Side-chain changes in a minibinder against a putative Se/S carrier protein

The target is a bacterial putative Se/S carrier protein-like domain-containing protein.

Target sequence: MTKTIDEGIVVFYNTHDAIKADNICDTEKIDAGLVPVHPSISLGCGFMLKISWNNFSSLIELLEKENVRYKALYYSRKTGIKREVELLYEDNDIPEINK

Starting binder sequence: MTEAERRGERFLREYETPDLPAYARFLEEQIRELEALIAYYERLLAEAPDDPEIRRSYRKALMGKGRDLGILARIHAREAARRGQ

This is the structural model for those sequences.
């Protein structure tokens, strides 16, 4: 019996925005977890917000309504001890260095 | 082991972390950012001590720093054990 956990991950530009997003989740009673950004996911600044996949689109709508910027969005699936992470969106303001 | 360290260990086990020294450096920088943010919230609370939103944010910044310190402590303990064998 293999346990599968599907999650959405929001990466922020800074810790202030991550905390603001977590406060919005508290107010809206959305069960989300504020965790440190991990290098295997992103080397961006700040915390990331981890939430069940079922609530992910609702969270993104709220963040956009509240004008909370996010740097990247990921899908995450944990099967047993393995975690697979897929980039869904990245705010790419960095100039292309190599074609 | 403290509760923060137990949570740090769980976090490290959940996410495969192949470069612990690099992650430790990242956490140290994040802790510095949190300290600046905590100081910012303390200034805001001096002017509005009863604001529940500011207090909630302040508490989360403190908890975030505590969590980062717990993870960092676990990284240092793992590195020390590996070197001492």
């Amino acid at each position: 019996m293999t346990k599968t956990i599907d999650e959405g991950i929001v990466v922020f530009y800074n810790t202030h925005d991550a905390i603001k997003a977590d406060n919005i989740c508290d107010t809206e009673k959305i069960d989300a977890g504020l965790v440190p950004v991990h290098p295997s996911i992103s080397l961006g600044c700040g915390f990331m917000l981890k939430i069940s996949w079922n609530n992910f689109s609702s969270l993104i709508e709220l963040l956009e309504k509240e004008n909370v910027r996010y740097k990247a969005l990921y899908y995450s699936r944990k099967t047993g001890i393995k975690r697979e992470v897929e980039l869904l969106y990245e705010d790419n303001d960095i100039p292309e260095i190599n074609k | 082991m403290t509760e923060a360290e137990r949570r740090g260990e769980r976090f490290l086990r959940e996410y495969e972390t192949p470069d612990l020294p690099a992650y430790a450096r990242f956490l140290e920088e994040q802790i510095r950012e949190l300290e600046a943010l905590i100081a910012y919230y303390e200034r805001l609370l001096a002017e509005a001590p009863d604001d529940p939103e500011i207090r909630r944010s302040y508490r989360k910044a403190l908890m975030g720093k505590g969590r980062d310190l717990g993870i960092l402590a676990r990284i240092h303990a793992r590195e020390a054990a590996r070197r001492g064998q």

All structures here are generated by a model, and every effect on binding is predicted from them rather than measured.

The first variant, F26Q in binder helix 2, is predicted to boost binding. The phenylalanine rests against V37 in a target loop, whereas the glutamine hydrogen bonds to the backbone of target V37 and G44. Exposed loop backbone offers polar partners that an amide can satisfy and a phenyl ring cannot, which probably explains the gain. This variant becomes the working design.

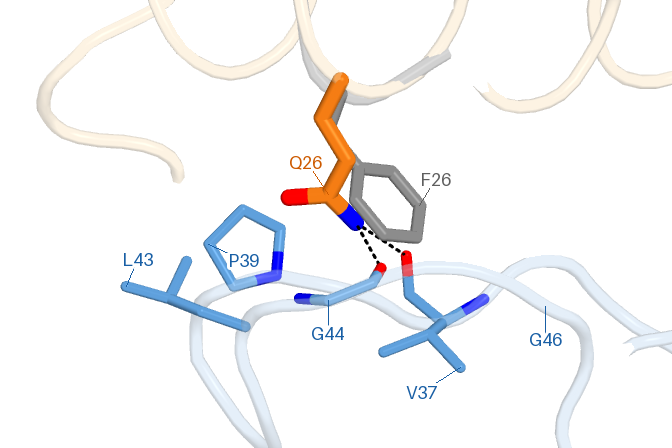
F26Q beside target V37 and G44, with the old side chain in gray, the new one in orange and target residues in blue. Throughout, dashed lines are the polar contacts of just the one model drawn; the text follows the consensus of the predictions, so the two can differ.

With Y15V, in the loop after binder helix 1, predicted binding is unchanged. The tyrosine touches target H38, I41, M48 and R83, while the smaller valine reaches only H38 and P39. Binder E14 also loses a salt bridge, and binder T17 trades its hydrogen bond to target H38 for contact with P39. The contacts do not explain why these losses cost so little. The working design keeps Y15.

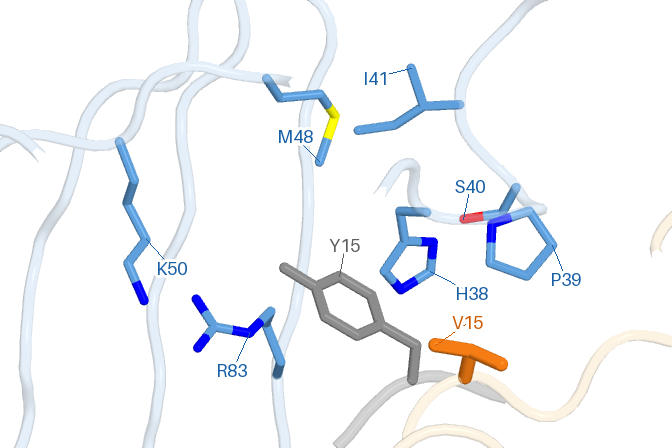
Y15V near target H38, P39, I41, M48 and R83.

Computed binding goes down sharply with F11W/I71F. Binder F11, in helix 1, lies against target P36 and H38, and binder I71, in helix 3, meets the same proline. With both enlarged, the model cannot place the binder reliably. Crowding around the proline is a plausible cause, though neither mutation can be blamed alone.

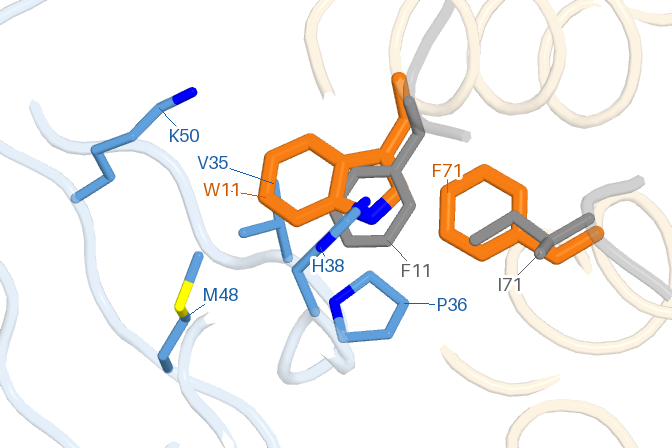
F11W/I71F around target V35, P36 and H38.

Q26Y is disfavored by the calculation. The tyrosine still hydrogen bonds to the backbone of target V37, but its other partner is G46 rather than G44, and binder E29 and Q30 lose their packing against target C45 and G46. Since glutamine outperforms both phenylalanine and tyrosine, this loop seems to suit a slim polar side chain better than a ring.

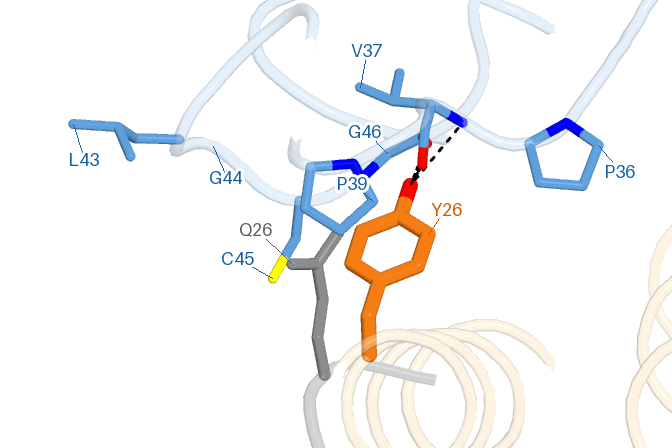
Q26Y beside target V37, G44, C45 and G46.

Q30E, a turn further along helix 2, is predicted to diminish binding. The glutamine sits against target G46 and hydrogen bonds to its backbone; the glutamate variant has no dependable modelled position. Glutamate is similar in shape but charged and unable to donate a hydrogen bond, and either difference could matter next to backbone carbonyls.

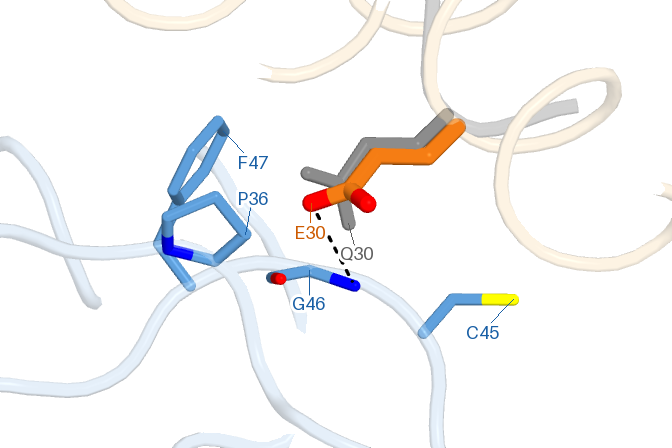
Q30E near target C45, G46 and F47.

Predicted binding is reduced by K60N in helix 3. The lysine runs along a target helix, touching I19, D22 and N23 and forming salt bridges with D22 and D26. Asparagine still touches D22 and hydrogen bonds to N23 and D26, but it is short and neutral. This acidic patch appears to prefer a long, positive side chain.

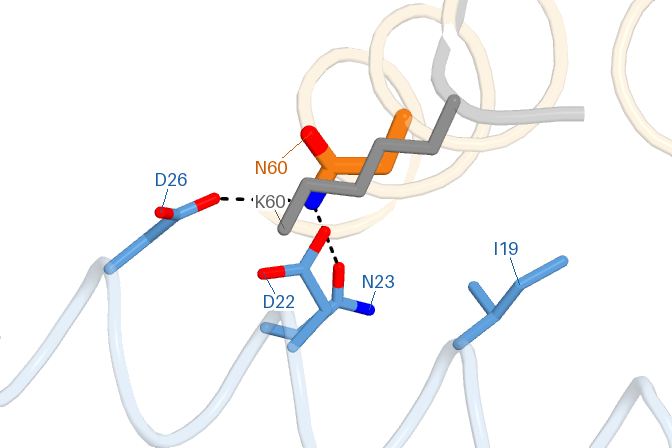
K60N facing target I19, D22, N23 and D26.

The pair R56H/K60N is predicted to be very harmful. Binder R56 normally leans on target N23, beside the patch that binder K60 covers, and with both replaced the model finds no convincing arrangement. The drop exceeds that of K60N alone, suggesting that the arginine's reach or charge helps, at least when the lysine is absent.

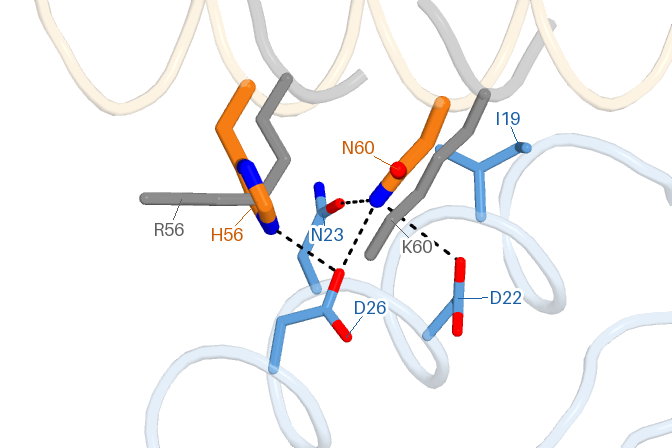
R56H/K60N opposite target D22, N23 and D26.

Computed binding goes down with E14W in helix 1. The glutamate forms salt bridges with K78 and R83 on the target's strands. Tryptophan removes the charge and adds bulk, a likely mismatch for this basic patch, although the resulting complex is too uncertain for its contacts to be read.

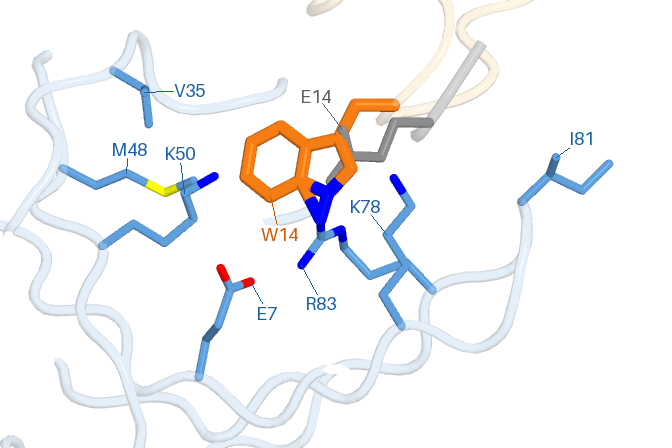
E14W near target K50, K78 and R83.

The calculation strongly disfavors Y23S in helix 2. The tyrosine lays its ring against target H38 and P39 and hydrogen bonds to the backbone of V37. Serine also carries a hydroxyl but is probably too short for either role, and the binder's placement becomes uncertain. The working design still carries only F26Q.

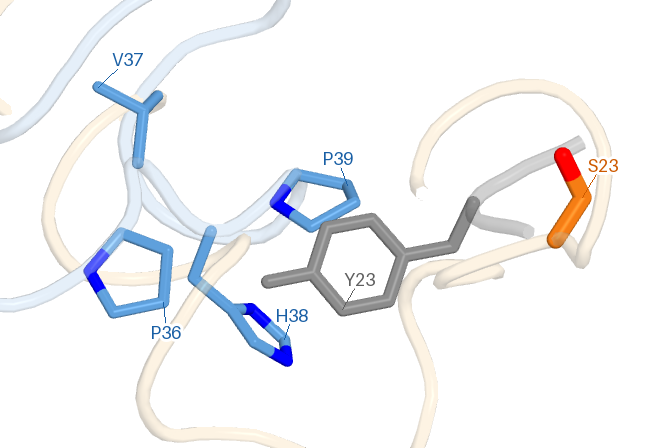
Y23S near target V37, H38 and P39, with the variant laid onto the earlier design's pose.

Predicted binding is greatly improved by L34V/R67M. In binder helix 2, V34 keeps the leucine's contact with target F47 and gives up T15. In helix 3, R67 touches target P36 and hydrogen bonds to the backbone of the target's own L34, whereas M67 lies across target V35, P36 and F47. A flexible nonpolar side chain plausibly suits this hydrophobic surface better than a charged one, but neither mutation is tested alone. Both enter the working design.

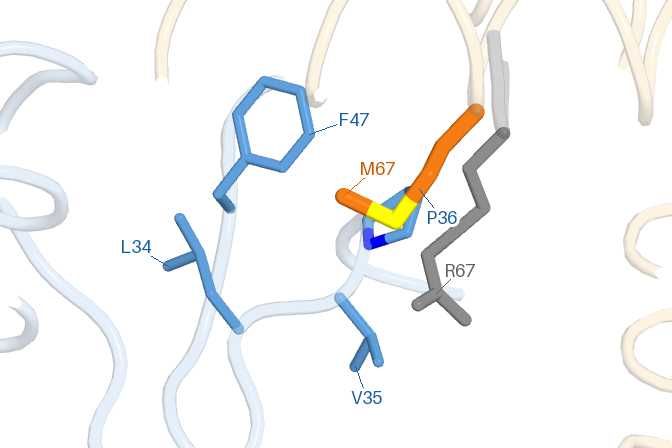
R67M beside target L34, V35, P36 and F47.

K60V/I71M is predicted to diminish binding severely, and the model no longer settles on a clear complex. Valine cannot reproduce the lysine's salt bridges to target D22 and D26, so the result agrees with K60N. Methionine may also disturb the contact that binder I71 makes with target P36, and the two effects cannot be separated.

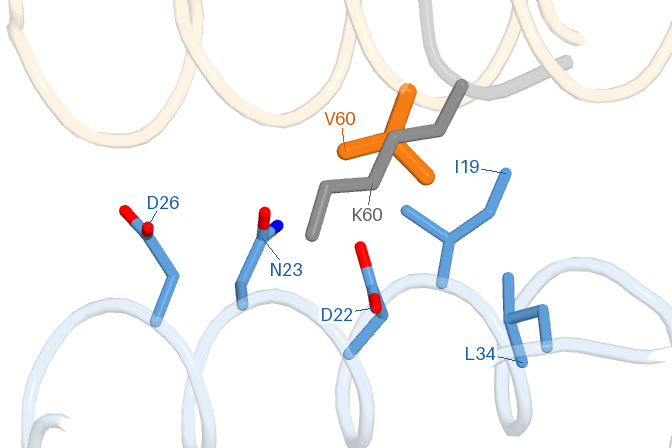
K60V facing target I19, D22, N23 and D26.

Y15F is predicted to be harmful. In the current complex, the tyrosine hydrogen bonds to target K50. Phenylalanine lacks the hydroxyl for that bond and also leaves target I41 and M48, while keeping H38 and R83 and adding P39. Yet valine, which has no hydroxyl either, is tolerated in the earlier background, so the tyrosine's value may depend on the rest of the binder.

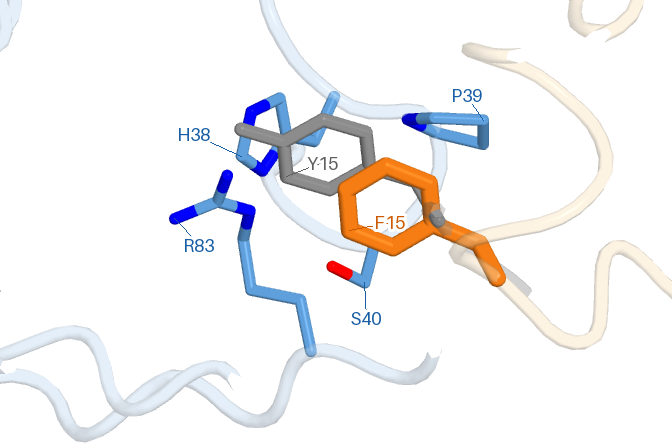
Y15F near target H38, P39 and R83, with the old binder laid onto the new pose.

With E29K in helix 2, computed binding goes down. Both side chains touch target C45, and the only contact lost is a distant backbone hydrogen bond between binder E14 and target R83. The charge reversal may matter, but the local contacts offer no explanation.

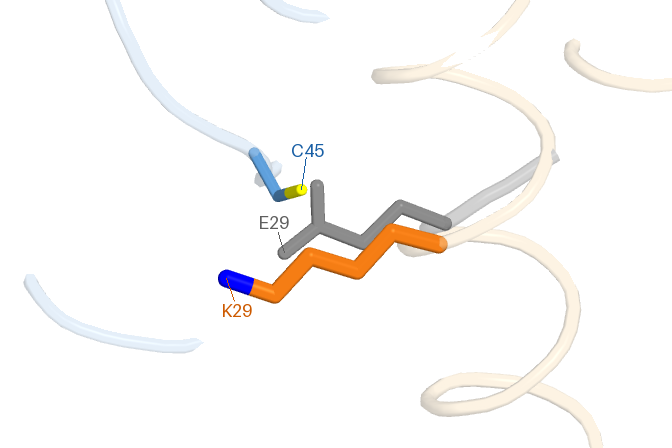
E29K next to target C45.

Y23M leaves predicted binding greatly reduced. Methionine preserves the tyrosine's contacts with target H38 and P39 but loses the hydrogen bond to the V37 backbone, and some contacts of binder helix 1 disappear too. Taken with Y23S, this suggests that the position needs both a ring for packing and a hydroxyl held far enough out to reach the backbone.

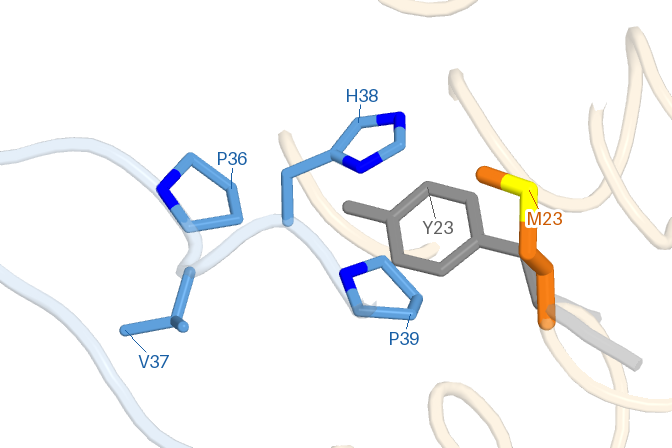
Y23M beside target V37, H38 and P39.

F11Y/E16L is strongly disfavored by the calculation. The tyrosine retains the phenylalanine's contacts with target V35, P36 and H38 and adds a hydrogen bond to the P36 backbone. Binder loop residue 16 only grazes target H38 and S40, before and after. Elsewhere, binder E14 loses its backbone bond to target R83, and binder E29 leaves target C45. These changes hardly account for so large a drop, but they show that an added hydrogen bond guarantees nothing.

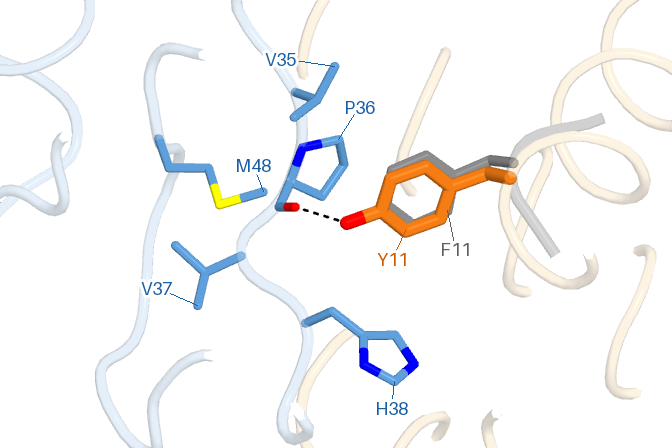
F11Y against target V35, P36 and H38.

Computed binding goes up with R7F in helix 1. The arginine has no lasting contact with the target, while the phenylalanine settles onto target V35 and P36. It probably helps by extending the nonpolar cover that binder F11, M67 and I71 give this patch. R7F joins the working design.

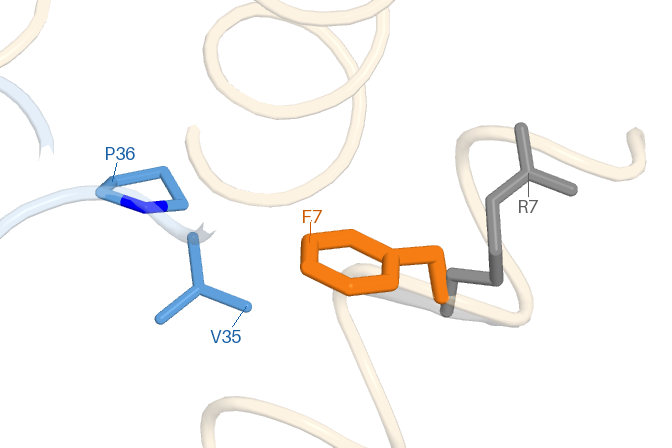
R7F beside target V35 and P36.

E29Q/Q30R is predicted to diminish binding. Both positions lose touch with target C45. The arginine keeps the hydrogen bond to the target G46 backbone, adds one to V37 and reaches P36, while binder F7 and F11 both leave target V35. The longer side chain may unsettle the nonpolar cluster, though E29Q could also contribute.

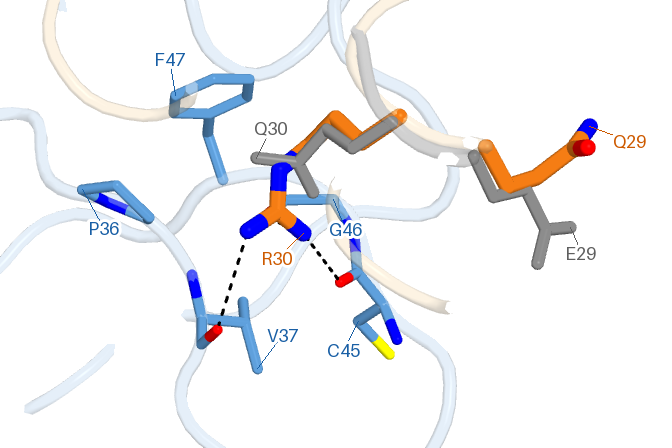
E29Q/Q30R near target P36, V37, C45, G46 and F47.

Predicted binding is reduced with T17Q in the binder loop. The threonine hydrogen bonds to target H38, and the glutamine finds no steady partner. Binder E16 and P18 pick up contacts with that histidine, while binder E14 trades its salt bridge with target K78 for one with K50 and loses its backbone hydrogen bonds. The short threonine may help hold this region in register.

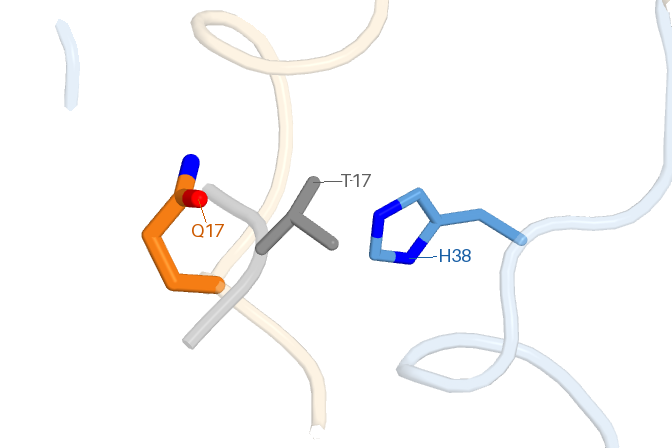
T17Q next to target H38.

Y15V/E29A is predicted to be harmful. Valine keeps only target H38 among the tyrosine's partners, losing I41, M48 and R83, and alanine gives up the glutamate's contact with target C45. The earlier neutral result for Y15V casts suspicion on E29A, but the background has changed, so the cause remains open.

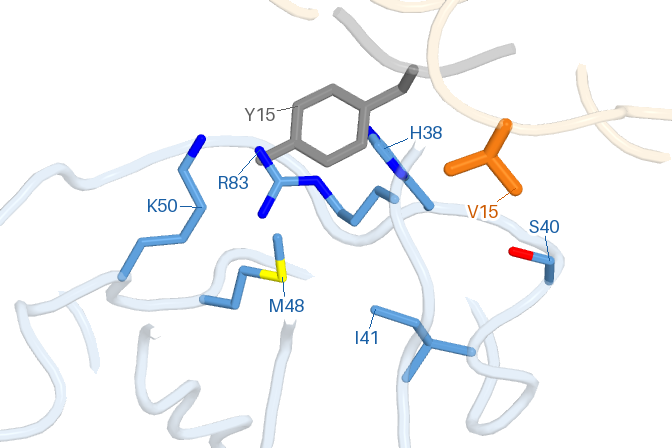
Y15V near target H38, I41, M48 and R83.

The best design overall carries R7F/F26Q/L34V/R67M. Its predicted binding is greatly improved over the start, and its interface is modelled with confidence.

Final binder sequence: MTEAERFGERFLREYETPDLPAYARQLEEQIREVEALIAYYERLLAEAPDDPEIRRSYRKALMGKGMDLGILARIHAREAARRGQ

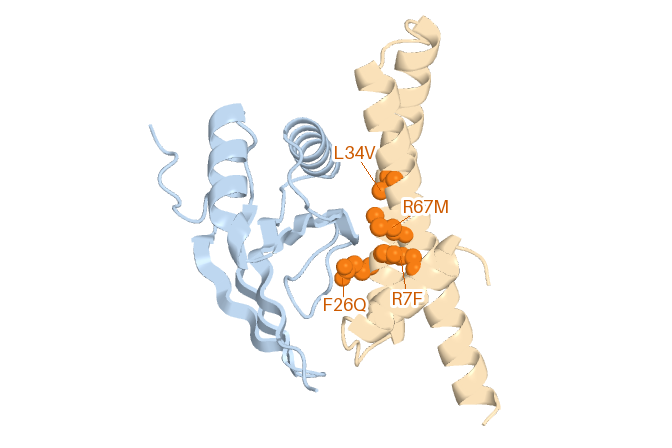
The whole final complex, with the target in pale blue, the binder in pale orange and the side chains that differ from the start as orange spheres.

Against this target, the predictions favor nonpolar cover over V35, P36 and F47, supplied by binder F7, F11, V34, M67 and I71. Beside that patch, they favor side chains of suitable length to hydrogen bond with the target's loops: binder Y23 to the V37 backbone, Q26 to the V37 and G44 backbone, Q30 to the G46 backbone, and T17 to H38. At the edges they favor complementary charge, with binder E14 facing target K78 and R83, and binder K60, supported by R56, facing target D22 and D26. Binder Y15 and E29 are worth keeping, though the reasons are less clear.

The predictions disfavor removing the binder's paired charges, replacing Y23 with a side chain that offers only packing or only a hydroxyl, putting a ring at position 26 or an acid at 30, and enlarging positions 11 and 71 together. Overall, they reward side chains that match the local surface in both size and chemistry more consistently than they reward extra contacts.